# Editing a minibinder against a Vibrio VCBS repeat-containing protein

The target is a VCBS repeat-containing protein from Vibrio.

Target sequence: MNARVLLTSLISFISLQASAYEMSYIAPKALLPGEDVQQFELADLNGNGRPEIVFLNSNGELKYAVQGFEINQTTFSFLESKSWKIDSYPDAVLTFSGGRYYRLSVDGRTRASASILLTDGTFKSLYYSEFASRLLIDFVSENEISGKIKDPYLTGSGEINFVARPE

Starting binder: KITIPPIRDPTEEEKEFLNELVGGNNYTNTAKAQLKSVLEDIPDIKEVVIPVKPEYFDEVKEKLEKYVKDRPDLKLTFVDQ

Predicted structure:
């Protein structure tokens, strides 16, 4: 088998793989909705190979935004791939499954489990029972998710902002 | 208009959680809790579509319509799961 035949076969295989995934550009989205951006630059501040947006607003404040995933059903599969430890509650872990469920475990025991709806670019849990734990996720990235959590066991009667990271 | 996800059978872990925390839960109480969360998130919603297993249809419909009887602007649509 000569090198030309091997190269032709490899090129054909690569082309077939690309065809199977129907590549297209998704409709443009605002990168920093609600931010007043006067100037910006891209910088890889944490060395992960993905640039952050460093920007100056009209008040002269220098801020940065980390690269996050667009929140959609494909993003839910990424949530499912990891266990997410809540920064403020070291014994608390979030897991995701079934394309639309979350589970909160504390000290290895399930404390909440419910369906999640995708609404207005966020994941929002439904109540499962009269014990009204709620989860809202409005930010997903490779190394961090954040939003709001309410759980009578963890937060008492209040809702708090949370950050969770892969275990 | 929001369609609530169908209620699935609980996993073995979910059964243990429900028995421990609430002394057990039933299909109809879960359906009510899900509707409650939608109404809290979207107070002015006009229609909610609720898939219900046939064996629970009458019970769920009766309980949830009673729950929202003071909301004449809200339509509940129950469909076979």
């Amino acid at each position: 088998m000569n090198a030309r035949v091997l190269l032709t076969s490899l090129i054909s295989f690569i082309s077939l793989q690309a065809s199977a995934y129907e590549m297209s550009y998704i409709a443009p989205k605002a990168l920093l909705p609600g931010e007043d951006v006067q100037q910006f630059e891209l910088a890889d501040l944490n060395g992960n190979g993905r640039p952050e947006i460093v920007f100056l607003n009209s008040n002269g404040e220098l801020k940065y935004a980390v690269q996050g995933f667009e929140i959609n059903q494909t993003t839910f599969s990424f949530l499912e791939s990891k266990s997410w430890k809540i920064d403020s509650y070291p014994d608390a872990v979030l897991t995701f499954s079934g394309g639309r469920y979350y589970r909160l475990s504390v000290d290895g025991r399930t404390r909440a489990s419910a369906s999640i709806l995708l609404t207005d670019g966020t994941f929002k849990s439904l109540y499962y029972s009269e014990f009204a734990s709620r989860l809202l996720i409005d930010f997903v990235s490779e190394n961090e998710i954040s939003g709001k959590i309410k759980d009578p066991y963890l937060t008492g009667s209040g809702e708090i902002n949370f950050v969770a990271r892969p275990e | 208009k929001i369609t609530i996800p169908p209620i699935r059978d609980p996993t073995e872990e979910e059964k243990e959680f429900l028995n421990e925390l609430v002394g057990g839960n039933n299909y109809t109480n879960t359906a009510k809790a899900q509707l409650k969360s939608v109404l809290e998130d979207i107070p002015d919603i006009k229609e909610v579509v609720i898939p219900v297993k046939p064996e629970y249809f009458d019970e769920v419909k009766e309980k949830l319509e009673k729950y929202v009887k003071d909301r004449p602007d809200l339509k509940l649509t129950f469909v076979d799961q």

All structures and binding effects described here are computer predictions, not laboratory measurements.

## Step 1: F17I + D41E

Q: What does F17I + D41E do to the starting binder?

A: It is predicted to destabilize the complex. Phe17, in the binder's first helix, lies against target Thr110, Arg111 and Ala112, while Asp41, in its second, forms a salt bridge with target Arg134. Branched isoleucine or longer glutamate may fit less well, but the variant has no reliable placement to confirm either idea.

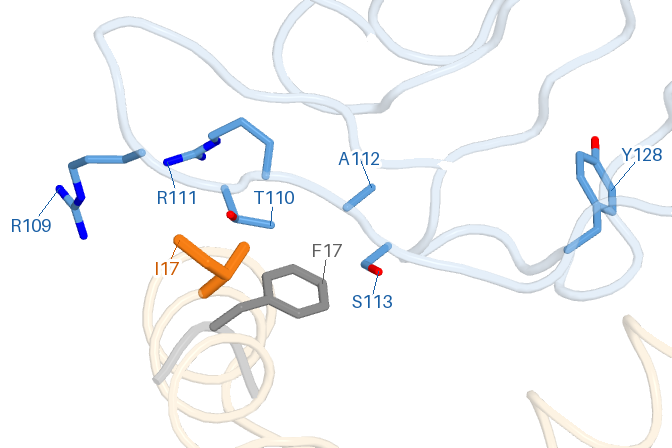
F17I near target Thr110, Arg111 and Ala112, with the old side chain gray, the new one orange and target residues blue. Throughout, dashed lines are the polar contacts of just the one model drawn; the description keeps to bonds found in a majority of the models.

## Step 2: P5I + S37D

Q: How does P5I + S37D compare with the start?

A: It scores below it. Binder Pro5 sits in a loop against target Arg100, Ser115, Leu117 and Leu126, and binder Ser37 hydrogen-bonds to the backbone of target Tyr127. The new contacts are uncertain, but isoleucine could loosen the loop, and aspartate puts a charge where a neutral hydroxyl fits.

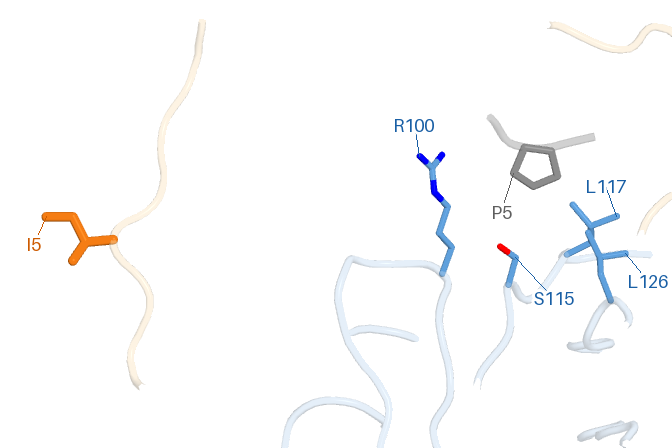
P5I overlaid on the earlier pose, beside target Arg100, Ser115, Leu117 and Leu126.

## Step 3: E13S + F17D + T30I

Q: What happens with E13S + F17D + T30I?

A: The calculation disfavors it and finds no dependable binding arrangement. The binder gives up the Glu13 charge that pairs with target Arg103, the Phe17 ring, and the Thr30 hydroxyl that bonds to the backbone of target Tyr128. Any of these could be responsible.

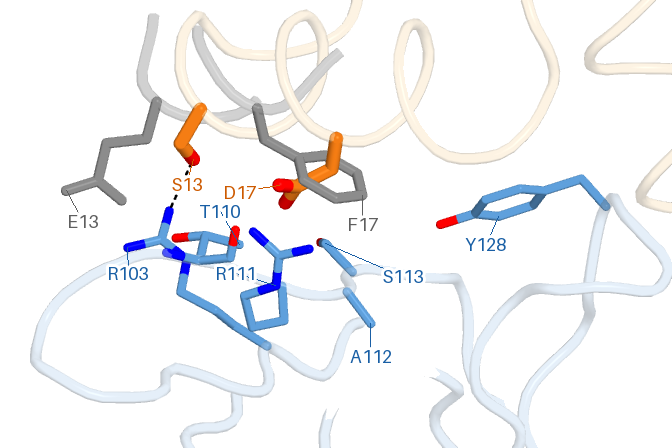
F17D and E13S with target Arg103, Thr110, Arg111 and Ala112.

## Step 4: P6A + E13Y

Q: Where does P6A + E13Y rank?

A: It underperforms the start in silico. Binder Pro6 only grazes target Arg100 and Tyr101, though it may stiffen its loop. Neutral tyrosine cannot reproduce the salt bridge from binder Glu13 to target Arg103, a plausible cost, although the new contacts are unresolved.

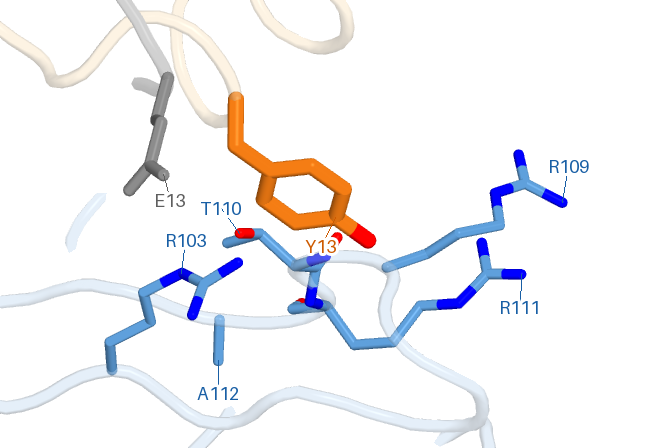
E13Y overlaid on the earlier pose, near target Arg103, Arg109 and Thr110.

## Step 5: S37T + E40Q

Q: What is the effect of S37T + E40Q?

A: The result is a predicted loss. Binder Ser37 and Glu40 both touch and hydrogen-bond to target Tyr127. Threonine adds a branch that helices tend to dislike, and glutamine removes a charge. With no trustworthy model of the variant bound, these remain possible explanations.

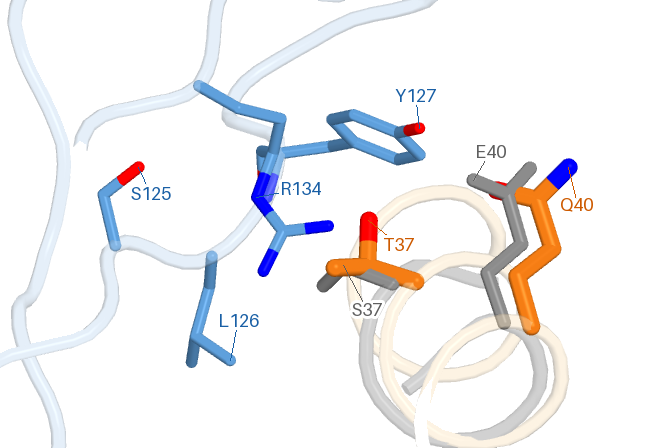
S37T and E40Q overlaid on the earlier pose, with target Leu126, Tyr127 and Arg134.

## Step 6: R8K + S37D + V79I

Q: How does R8K + S37D + V79I fare?

A: It scores below the start, and its position on the target is unclear. Lysine lacks the flat end group of binder Arg8, which rests against target Tyr101, and S37D again puts a charge beside target Leu126 and Tyr127. Binder Val79, in a strand, has no lasting target contact.

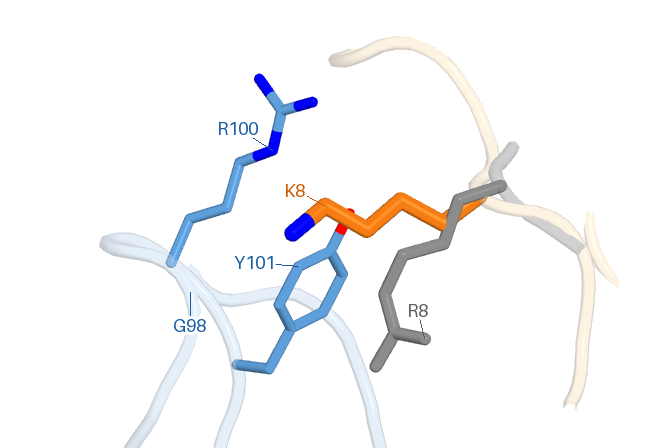
R8K overlaid on the earlier pose, near target Gly98, Arg100 and Tyr101.

## Step 7: L18I + L21K + E40D

Q: What comes of L18I + L21K + E40D?

A: The set is disfavored by the calculation, so the start remains the best design so far. Binder Leu18 meets target Tyr128, and binder Leu21 skims target Phe131. Reshaping one and charging the other may disturb this aromatic patch, while binder Asp40 may fall short of target Tyr127. The modelled geometry is too uncertain to tell.

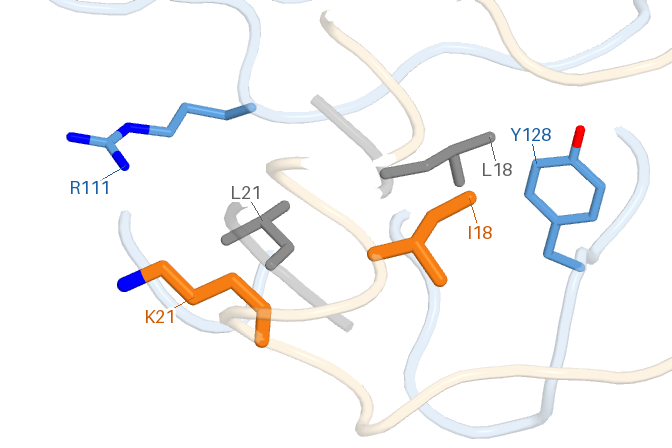
L21K and L18I beside target Arg111 and Tyr128.

## Step 8: T11D + F17M

Q: What happens with T11D + F17M?

A: It brings a large predicted gain, and both edits carry forward. The binder's loop residue Thr11 has no consistent contact, but Asp11 forms a salt bridge with target Arg103, as binder Glu14 now does too. Binder Met17 keeps the contacts with target Thr110, Arg111 and Ala112 and adds Tyr128.

Better charge pairing and a flexible hydrophobic side chain may both help, though neither is tested alone. The gain comes despite binder Arg8 nearing the like charge of target Arg103 and binder Val22 leaving target Phe131.

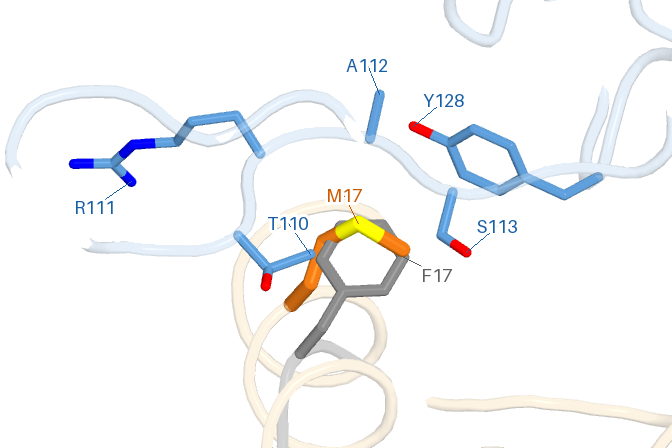
F17M among target Thr110, Arg111, Ala112 and Tyr128.

## Step 9: M17F + A33Q

Q: How does M17F + A33Q compare with the step 8 design?

A: It scores far below it. Binder Phe17 touches the same target residues as Met17, so those contacts explain little. Binder Ala33 fits against target Tyr127 and Ser129, whereas its replacement meets Tyr128. Binder Thr30 loses its hold on target Tyr128, and binder Glu20 its salt bridge to target Arg109. The larger glutamine may displace the second helix, but the edits cannot be separated.

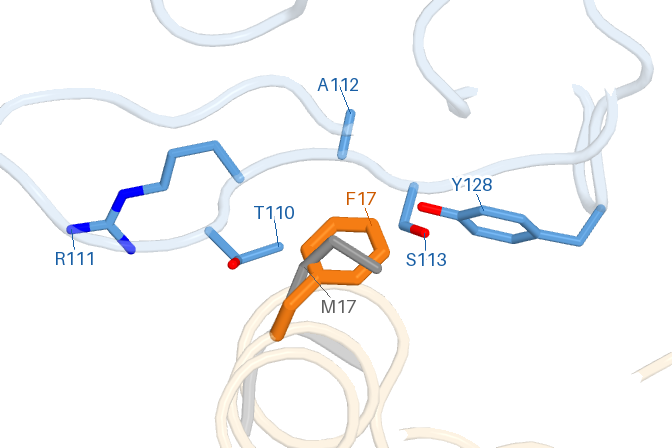
M17F among target Thr110, Arg111, Ala112 and Tyr128.

## Step 10: I4M + R8V

Q: What does I4M + R8V do?

A: It is predicted to destabilize the complex greatly, leaving no clear binding mode. Binder Ile4 only brushes target Leu126. Replacing binder Arg8 removes a like charge near target Arg103, but valine may be too short to keep the contact with target Tyr101.

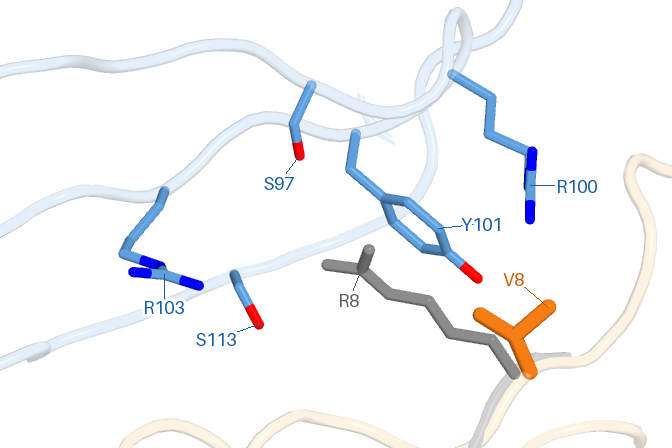
R8V near target Arg100, Tyr101 and Arg103.

## Step 11: R8W + E13Q + E20W

Q: Where does R8W + E13Q + E20W rank?

A: It falls far below the best design so far in silico. Tryptophan could in principle stack on target Tyr101, but no reliable structure shows this. The other edits remove the charges pairing binder Glu13 with target Arg103 and binder Glu20 with target Arg109 and Arg111, probably a poor trade on such a positive surface.

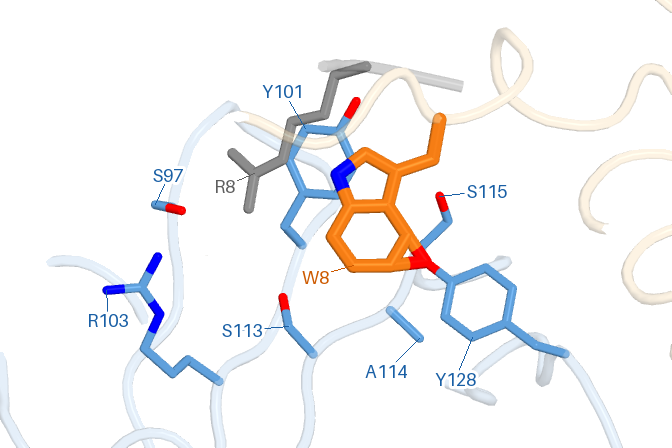
R8W with target Tyr101, Arg103 and Ser113.

## Step 12: Q34V + K36H + E40N

Q: What is the effect of Q34V + K36H + E40N?

A: The calculation strongly disfavors it. In the binder's second helix, Gln34 covers target Leu126, while binder Lys36 and Glu40 lie against target Tyr127. All three replacements are shorter and less suited to a helix, so reach or helix stability may suffer. Their own contacts cannot be assigned.

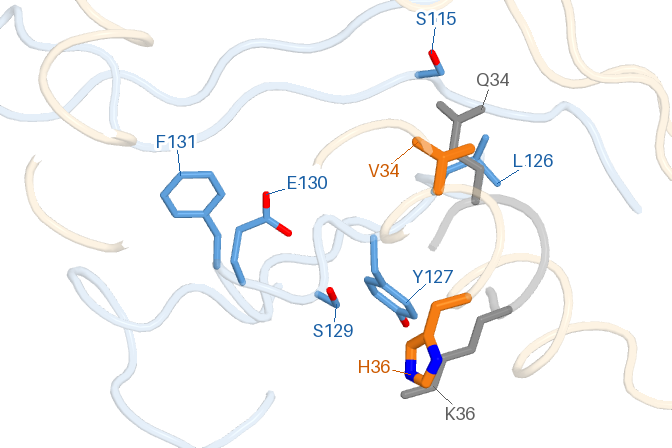
Q34V and K36H beside target Leu126, Tyr127 and Ser129.

## Step 13: R8N + D41N

Q: How does R8N + D41N fare?

A: This is a large predicted loss, with no settled placement. Asparagine resembles binder Asp41 in shape but lacks the charge for a salt bridge to target Arg134. Shortening binder Arg8 may also cost its contact with target Tyr101.

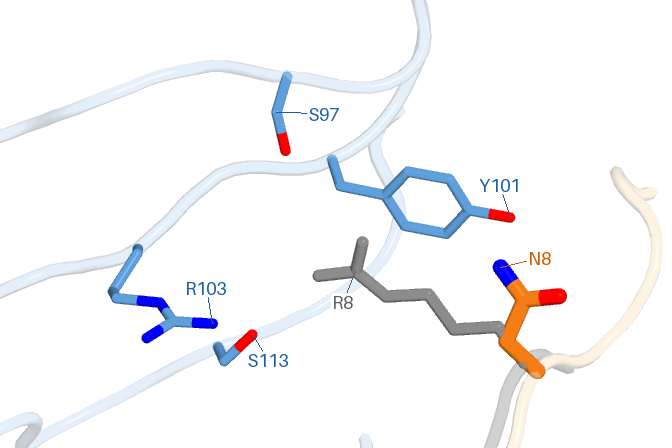
R8N overlaid on the earlier pose, near target Ser97, Tyr101 and Arg103.

## Step 14: I2N + L18I + E40M

Q: What comes of I2N + L18I + E40M?

A: It underperforms by a wide margin in silico. Binder Ile2 makes only glancing contact with target Leu117 and Thr119. Methionine cannot replace the hydrogen bond from binder Glu40 to target Tyr127, and binder Ile18 may fit target Tyr128 less well, though the bound arrangement is doubtful.

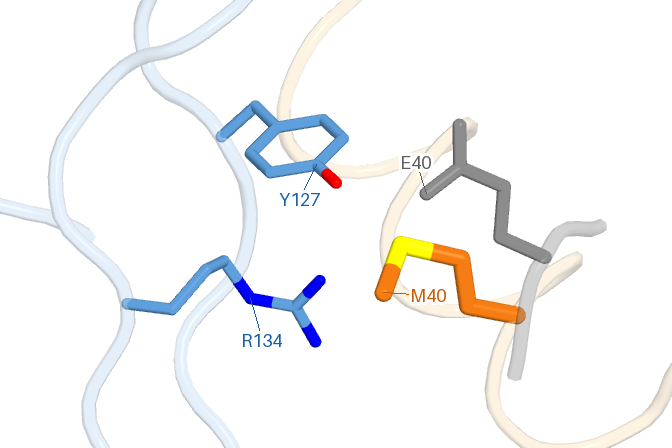
E40M overlaid on the earlier pose, with target Tyr127 and Arg134.

## Step 15: T3Y + D11W + T30Q

Q: What does T3Y + D11W + T30Q do?

A: It is heavily disfavored by the calculation, so step 8 remains the best design so far. Binder Thr3 hardly reaches target Leu117. Tryptophan removes an acidic partner of target Arg103, and glutamine may be too long to copy the bond from binder Thr30 to the backbone of target Tyr128. The new contacts are undetermined.

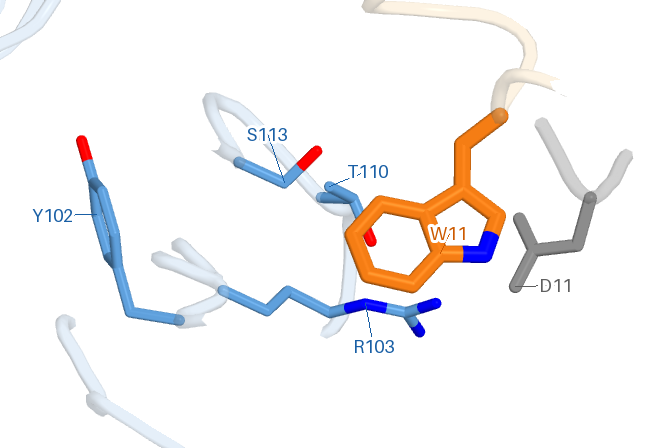
D11W near target Tyr102, Arg103 and Thr110.

## Step 16: M17L + L21Y + I42Y

Q: How does M17L + L21Y + I42Y compare with the step 8 design?

A: It outperforms it in silico, and all three edits are kept. The binder's loop residue Ile42 simply touches target Thr119, whereas tyrosine, with its ring and hydroxyl, lies against target Thr119 and Asp120 and hydrogen-bonds to both and to Lys124. Binder Leu17 trades target Thr110 and Tyr128 for Phe131, which binder Leu18 now also meets. Binder Tyr21 has no steady contact, where Leu21 had only faint ones.

The added hydrogen bonds and hydrophobic packing may outweigh losses such as the backbone bond from binder Pro6 to target Tyr101, but no single edit can be credited.

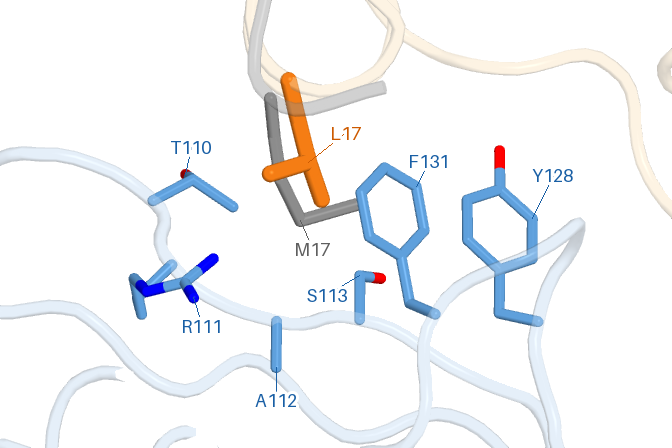
M17L among target Arg111, Ala112, Tyr128 and Phe131.

## The design with T11D + F17L + L21Y + I42Y

The step 16 design is the best overall, scoring far above the start in the predictions.

Final binder: KITIPPIRDPDEEEKELLNEYVGGNNYTNTAKAQLKSVLEDYPDIKEVVIPVKPEYFDEVKEKLEKYVKDRPDLKLTFVDQ

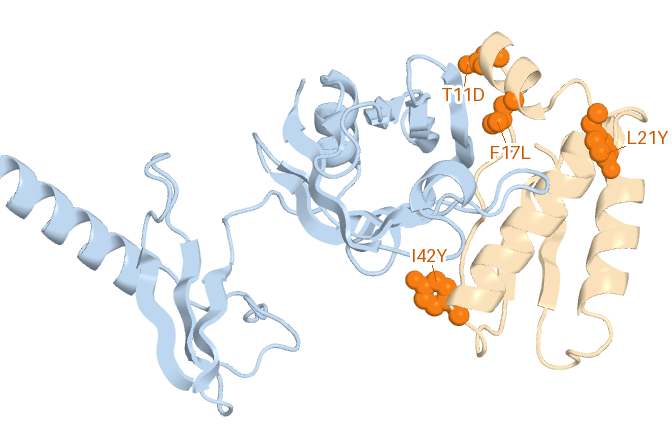
The whole complex, with the target pale blue, the binder pale orange and side chains that differ from the start as orange spheres.

## What this target wants from a binder

The predictions favor acidic side chains facing the target's arginines: binder Asp11, Glu13 and Glu14 around target Arg103, and binder Glu40 and Asp41 at target Arg134. The leading designs have methionine or leucine at binder position 17, beside Leu18, near target Ala112, Tyr128 and Phe131.

Along target Leu126 to Ser129, the favored binder helix combines small residues (Thr30, Ala33 and Ser37, with the hydroxyls bonding to target backbone) and longer ones (Gln34, Lys36 and Glu40). In the loops, binder Pro5 meets target Ser115 and Leu126, binder Arg8 covers target Tyr101, and binder Tyr42 offers a polar ring to target Thr119, Asp120 and Lys124.

The calculations disfavor variants that neutralize the interface acids, replace binder Arg8, enlarge those small helix residues or shorten the long ones. Because every step combines edits, these preferences for individual positions remain inferences.